Fitting a nanobody to a bacterial helicase

How can a binder hold on to a surface crowded with charged and polar side chains? Such groups are comfortable in water, and covering them pays only if they gain good partners in return. The target here is DNA 3'-5' helicase II from Pseudomonas cavernicola, possibly a single domain of it, and the site spans glutamate-rich helices, a strand and nearby loops.

Target sequence: MRVRLTDYRSLVHGEKPQIYHAPSLQAESEWLAAEIRTLQEEGFGLQDICVVARTNNLLKAYEKVLGEQGIETRWLSRQADDRSKGGVRLATMHRIKGLEFKCVFMVGINEGVVPLAMAVQSTEDPVEHRLLDLNERALLHVAATRAVRHLLISSHGIHSPYLSA

Starting nanobody: QVQLVESGGGLVQAGGSLRLSCAASGFTLAKAALWWYRQAPGKEREWVAAISAKGKLTWYADSVKGRFTISRDNAKNTVYLQMNSLKPEDTAVYYCNVRRRSEETPRPFYWGQGTQVTVSA

A model of the two together, with the target as the first chain:
């Protein structure tokens, strides 16, 4: 993958992605809630928004902290999404493949999480390591391209090397 | 230079009321969404209320719904938080925070220095 995330634009409007490097999960959650409310003022429903993380354990953490910020959430199941039900959708990068949302938040894009350390450090072979790294970059790219109008990206702690300036 | 100054805090007995103000200089609040947060000693900062840039939408944490009201007065470049039926658990330093759309990445948050609210039993 040759394109940095900072070079992505939405499919429809060509807007640059917003990127926030939070010092903590709490600070990230405050930013997420603020951005979600801004989108609501622009006319987006919560069901138009998907929060995407690398792992299910991260999504559980975001479900909790977004709930504390007063943001209703709903896990995206394998079955067709019922858009009559409210709430920001929660999904892994794998689950969002083949789907589209008007607004996508890619969250917890941290060192050791993207790329997932266990996925790329399982081998000492430099050729295999490079292939595993390329696979992680492709996964991030596919998730980022699910956003039709707005892509927002955040990290907490040390951000992912894939979010280079 | 952008500055946010909170005021209106103080000591009040439970059941009482206070009105907090967030006044901006170097910056027009009428074009910015504004959030109120609070932080009690030893606790994480907690979101309290928000008002949209256009002022048509307001949001409240469950713990304050029905007791707190956020409003704006664009002529005074000020946003208010009316706090009624105060409880000891409302004791905290209260902060206002604004975020403005900017072409800079990341977009900065502007925070005030806070105003202390203390609610005695």
């Amino acid at each position: 993958m040759r394109v940095r995330l900072t070079d992505y634009r939405s499919l429809v409007h060509g807007e640059k992605p917003q990127i926030y490097h939070a010092p903590s999960l709490q600070a990230e959650s405050e930013w997420l809630a603020a951005e979600i409310r801004t989108l609501q003022e622009e006319g987006f429903g919560l069901q138009d928004i998907c929060v995407v993380a690398r792992t299910n354990n991260l999504l559980k953490a975001y479900e909790k902290v977004l709930g504390e910020q007063g943001i209703e959430t709903r896990w995206l199941s394998r079955q067709a999404d019922d858009r009559s039900k409210g709430g920001v959708r929660l999904a892994t990068m794998h689950r969002i493949k083949g789907l589209e949302f008007k607004c996508v938040f890619m969250v917890g894009i941290n060192e050791g999480v993207v790329p997932l350390a266990m996925a790329v450090q399982s081998t000492e072979d430099p050729v295999e390591h490079r292939l595993l790294d390329l696979n992680e970059r492709a996964l991030l790219h596919v998730a980022a391209t699910r956003a039709v109008r707005h892509l927002l990206i955040s990290s907490h702690g040390i951000h992912s090397p894939y979010l280079s300036a | 230079q952008v500055q946010l100054v909170e005021s209106g805090g103080g000591l009040v007995q439970a059941g009482g009321s206070l009105r907090l103000s967030c006044a901006a200089s170097g910056f027009t609040l009428a074009k910015a969404a504004l959030w109120w947060y609070r932080q009690a000693p030893g606790k994480e900062r907690e979101w309290v209320a928000a008002i949209s840039a256009k002022g048509k939408l307001t949001w409240y944490a469950d713990s304050v719904k029905g007791r707190f009201t956020i409003s704006r007065d664009n002529a005074k470049n000020t946003v208010y938080l009316q706090m009624n039926s105060l409880k000891p658990e409302d004791t905290a330093v209260y902060y206002c925070n604004v975020r403005r759309r900017s072409e800079e990445t990341p977009r900065p948050f502007y925070w005030g220095q806070g105003t202390q609210v203390t609610v005695s039993a």

All structures and outcomes here come from a model, so they are plausible predictions that no experiment has checked. Residues are numbered sequentially along each chain, without an antibody numbering scheme. Each step makes one swap in the reference, the best design so far. CDR1, CDR2 and CDR3 are the nanobody's variable loops.

Step 1. Problem: The starting design has no reliable docked position, so binder P106, in CDR3, has no known partners. Could P106->M weaken the interaction with the target? Solution: Yes, it is predicted to. The variant also fails to settle on the target, leaving no contacts to explain the decline. Proline stays.

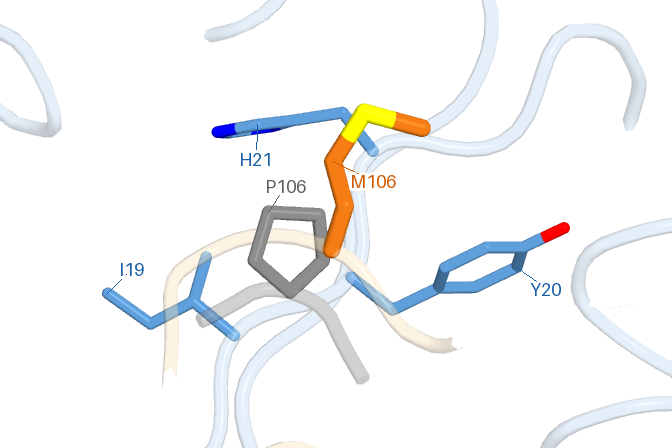
Binder swap P106->M near target I19, Y20 and H21, with the old side chain gray, the new one orange and target residues blue. Each close-up shows one of several predicted models, with close polar atoms joined by dashes; a bond that most other predictions lack is treated as absent in the text.

Step 2. Problem: Binder W35, at the end of CDR1, likewise has no partners that can be assigned. Would W35->V strengthen the binder's grip? Solution: Yes, predicted binding improves, and this becomes the reference. The nanobody now docks, although V35 makes no lasting contact itself. The bulky tryptophan may have kept neighbouring residues from seating against the target.

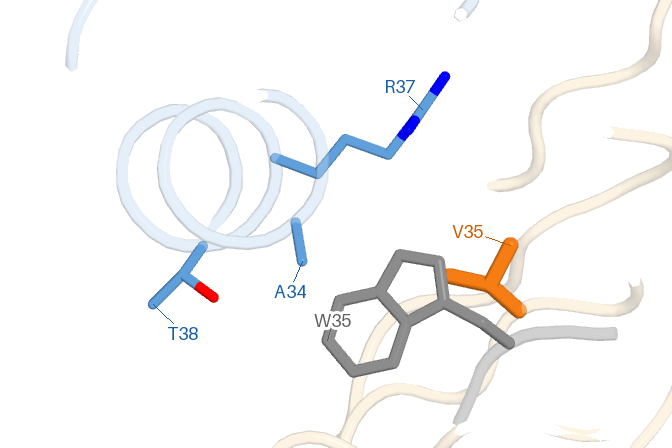
Binder swap W35->V with target A34, R37 and T38.

Step 3. Problem: Binder G55, in CDR2, has no stable contact with the target. Does G55->R help or hurt? Solution: Neither, by prediction, so glycine stays. R55 rests against target E41 and forms a backbone hydrogen bond with it, but no salt bridge. Binder K54 gains packing on E41 while binder S52 loses it, so the loop seems mostly to redistribute its hold on the same glutamate.

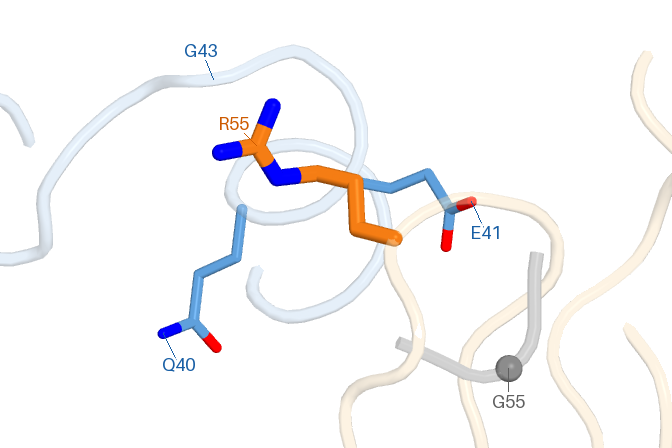
Binder swap G55->R with target Q40, E41 and G43, the old binder overlaid on the new pose.

Step 4. Problem: Binder W59, in CDR2, lies against target R37 and Q40. Is W59->E worth making? Solution: Probably not; predicted binding falls sharply, and W59 stays. The variant has no dependable pose. Glutamate could in principle pair with R37, but it gives up the broad ring that covers these long side chains and adds negative charge to an acidic neighbourhood.

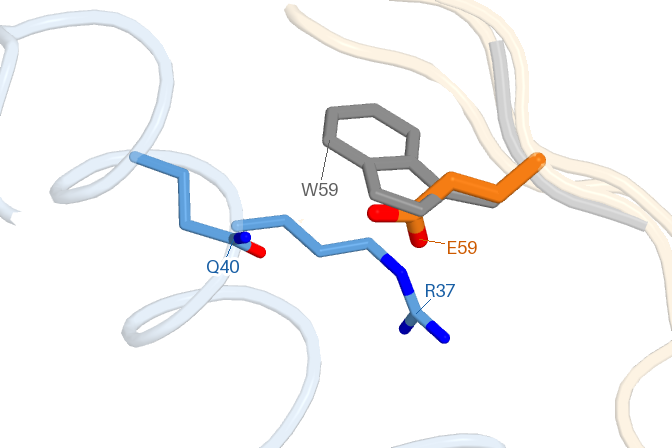
Binder swap W59->E with target R37 and Q40, the variant overlaid on the earlier design's pose.

Step 5. Problem: Binder T105, in CDR3, hydrogen-bonds to the backbone of target P17 and I19. Could T105->R weaken the interaction? Solution: Unlikely; it is expected to strengthen it, and R105 joins V35 in the reference. The backbone bonds give way to packing on target Q18, and binder W59 gains a hydrogen bond to target Q40. Arginine's reach and positive charge may suit this acidic site.

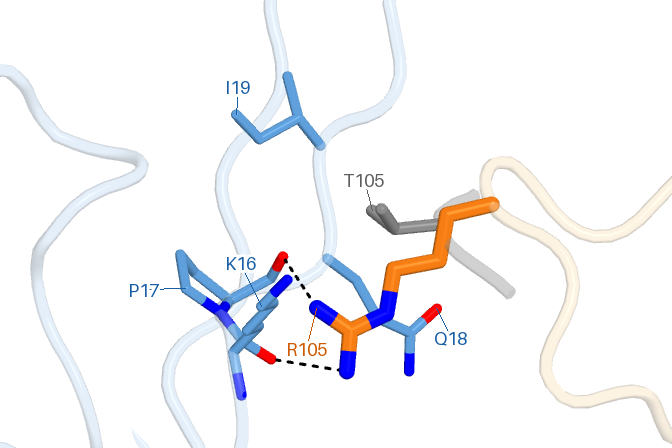
Binder swap T105->R with target K16, P17, Q18 and I19.

Step 6. Problem: Binder A50, in CDR2, sits against target R37. Would A50->P tighten the grip? Solution: No, the modelled grip is far weaker, and alanine is kept. No convincing pose remains. Proline lacks a backbone NH and restricts the chain's shape, so it may distort the strand leading into the CDR2 loop.

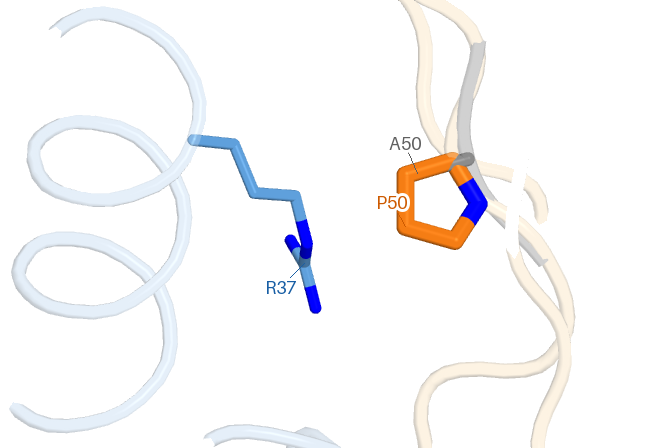
Binder swap A50->P with target R37, the variant overlaid on the earlier design's pose.

Step 7. Problem: Binder F109, in CDR3, rests on target W31 and A34. Does F109->V help or hurt? Solution: It hurts predicted binding, so F109 stays. Valine keeps no steady hold on the target. Binder R99 now packs against W31, and its salt bridge with target E35 passes to binder R107. This reshuffle apparently cannot replace a ring on one of the site's few hydrophobic patches.

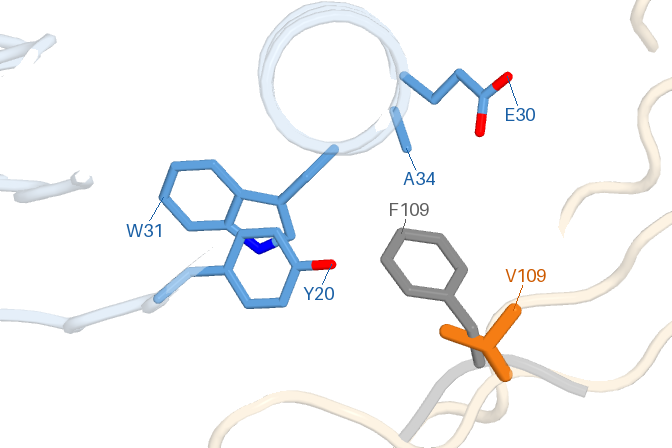
Binder swap F109->V with target Y20, E30, W31 and A34.

Step 8. Problem: Binder R101, in CDR3, only grazes target T38 and E42. Is R101->S worth making? Solution: Probably not; binding is predicted to fall, and arginine remains. Serine makes no persistent contact. So little touching is lost that charge is a likelier explanation, since arginine can attract nearby glutamates without a fixed salt bridge.

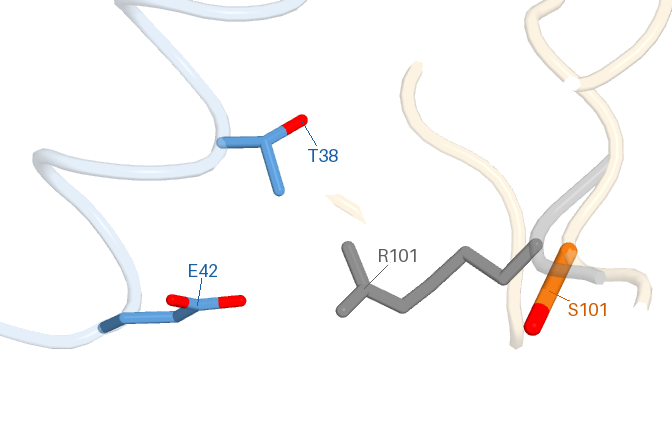
Binder swap R101->S with target T38 and E42.

Step 9. Problem: In the current reference, binder W59 covers target R37 and Q40 and also hydrogen-bonds to Q40. Could W59->R weaken the interaction? Solution: Yes, the predicted loss is large, and the swap is dropped. The binder no longer docks reliably. Arginine may be repelled by R37, but glutamate fares badly too, which points to the missing ring as the shared cause.

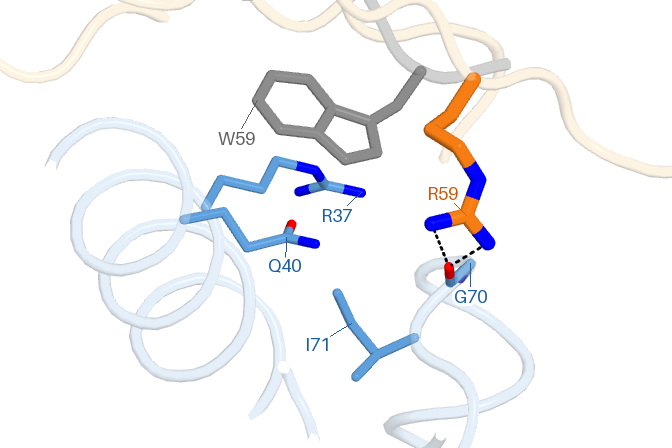
Binder swap W59->R with target R37, Q40, G70 and I71.

Step 10. Problem: Binder V35, in CDR1, now just brushes target R37. Would V35->L strengthen the grip? Solution: No, the computed grip weakens, so valine stays. Leucine only skims target A34, while binder W59 loses its hydrogen bond to target Q40 and binder F109 comes off A34. With both tryptophan and leucine behind valine, extra bulk here seems to disturb how the neighbours sit.

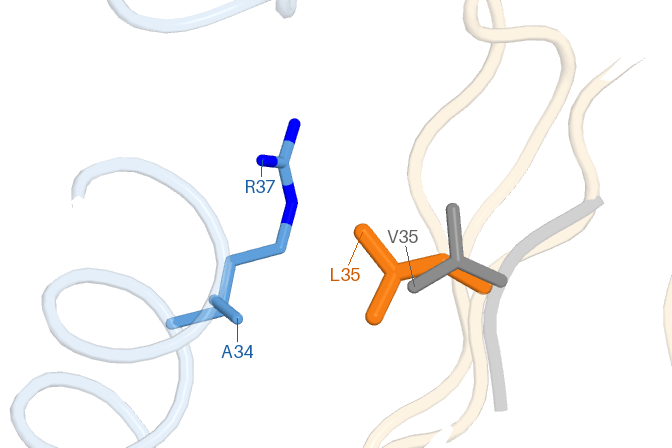
Binder swap V35->L with target A34 and R37.

Step 11. Problem: Binder F109, in CDR3, still lies on target W31 and A34. Does F109->L help or hurt? Solution: It hurts predicted binding badly, and F109 is retained. Leucine reaches W31 but not A34. Binder Y37 gains packing on target Q69 and binder R107 a salt bridge with target E35, but binder L57 and W59 both let go of target Q40. The whole binder may shift without the flat ring, though the contacts do not settle why leucine costs more than valine.

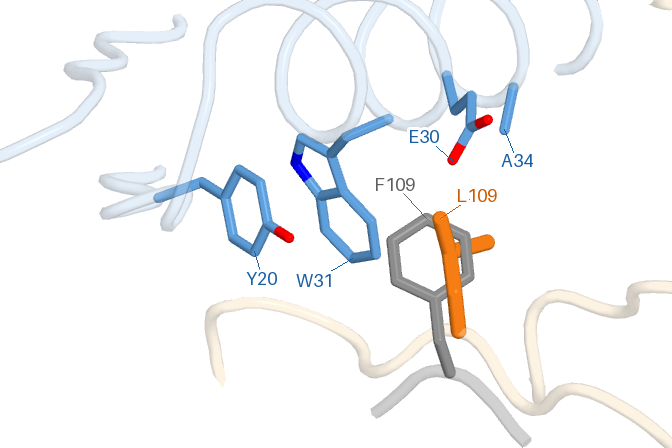
Binder swap F109->L with target Y20, E30, W31 and A34.

Step 12. Problem: Binder W59, in CDR2, offers packing to target R37 and Q40 and a hydrogen bond to the latter. Is the uncharged swap W59->Q worth making? Solution: Probably not; a steep drop in binding is predicted, and W59 stays. No trustworthy pose emerges, even though glutamine can donate hydrogen bonds. Negative, positive and neutral polar replacements all do poorly, suggesting that tryptophan's wide aromatic face is what counts.

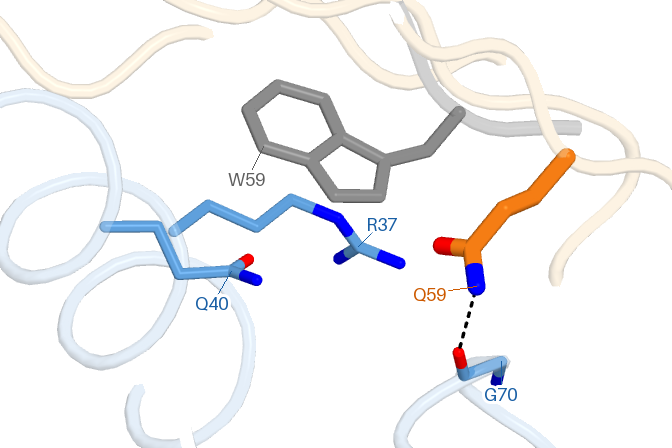
Binder swap W59->Q with target R37, Q40 and G70.

Step 13. Problem: Binder A33, in CDR1, makes no consistent contact with the target. Could A33->Q weaken the interaction? Solution: Unlikely; it is predicted to strengthen it greatly, and Q33 enters the reference. Glutamine packs against target A34 and R37 and hydrogen-bonds to target T38 and the backbone of A34. Binder P106 also settles on target I19, and binder R107 forms a salt bridge with target E35. The longer side chain probably fills a gap while giving the helix's polar groups a partner.

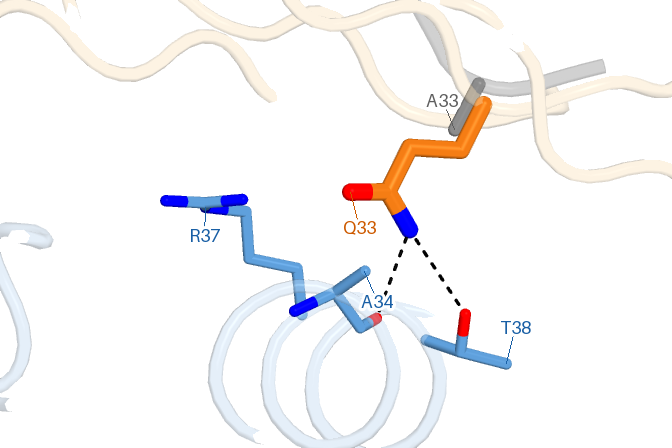
Binder swap A33->Q with target A34, R37 and T38.

Step 14. Problem: Binder L57, in CDR2, nestles against target Q40 and E41. Would L57->F strengthen the grip? Solution: No, the predicted grip is much weaker, and leucine stays. The variant lacks a credible pose. A larger, rigid ring may not fit where leucine follows the contours of these side chains.

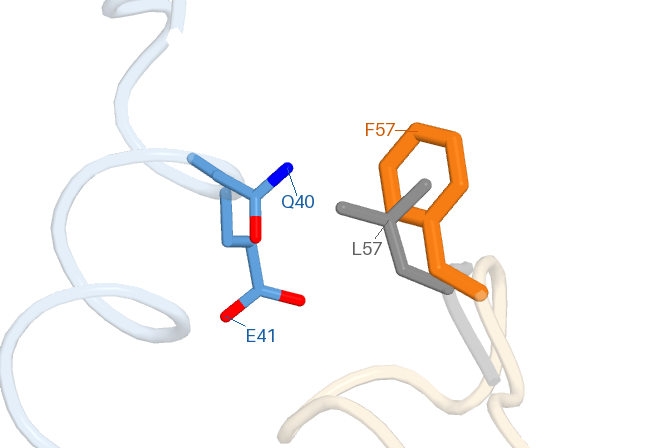
Binder swap L57->F with target Q40 and E41, the variant overlaid on the earlier design's pose.

Step 15. Problem: Binder S52, in CDR2, sits against target E41 and hydrogen-bonds to it. Does S52->Y help or hurt? Solution: It hurts severely in the model, so serine is kept. Reliable docking is lost. Tyrosine also has a hydroxyl, but holds it much farther out, and its ring probably crowds the place where CDR2 meets E41.

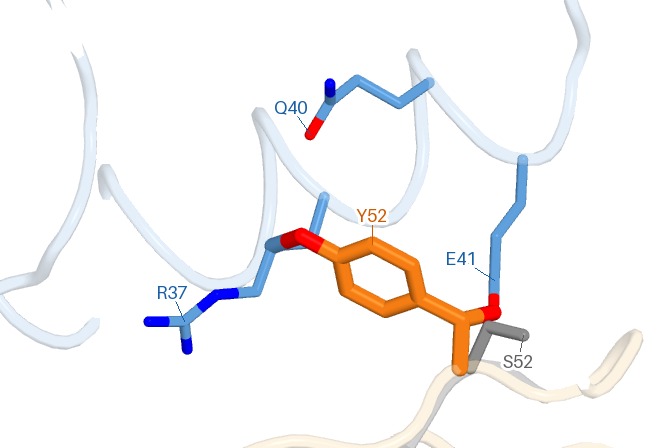
Binder swap S52->Y with target R37, Q40 and E41.

The best design overall is the reference from step 13, carrying W35->V, T105->R and A33->Q. It is predicted to bind far better than the start, with a confidently modelled interface.

Final nanobody: QVQLVESGGGLVQAGGSLRLSCAASGFTLAKAQLVWYRQAPGKEREWVAAISAKGKLTWYADSVKGRFTISRDNAKNTVYLQMNSLKPEDTAVYYCNVRRRSEERPRPFYWGQGTQVTVSA

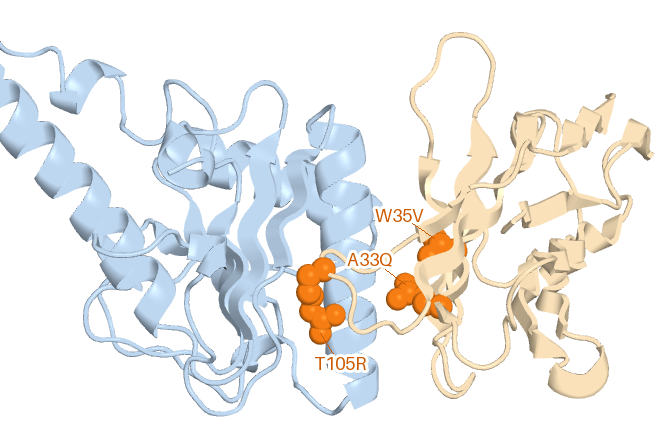
The whole final complex, with the target pale blue, the binder pale orange and the side chains that differ from the start shown as orange spheres.

What does this target want? Along the helix running from target E30 to E41, the predictions favor glutamine at binder position 33 for packing and hydrogen bonds, with a compact valine at 35. They favor tryptophan at 59 over target R37 and Q40, and phenylalanine at 109, which in the final design lies on target Y20 and W31. In CDR2, small A50 meets target R37, L57 covers Q40 and E41, and S52 joins the backbone of binder A53 and K54 in hydrogen-bonding to E41.

The predictions also favor arginines in CDR3 facing the acidic surface. Binder R99 pairs with target E35, R105 with E15, and R107 with both, while R101 is worth keeping despite its light touch. Binder P106 rests on target I19. From the framework, binder Y37, R45 and W111 engage target E30 and binder W47 meets target R37, Q69 and G70, though none of these framework positions is varied here.

The swaps to avoid, by these predictions, are extra bulk at binder 35, 52 or 57, proline at 50, polar replacements at 59 and aliphatic ones at 109. Positive charge needs the right position: it brings no predicted gain at 55 and a large predicted loss at 59.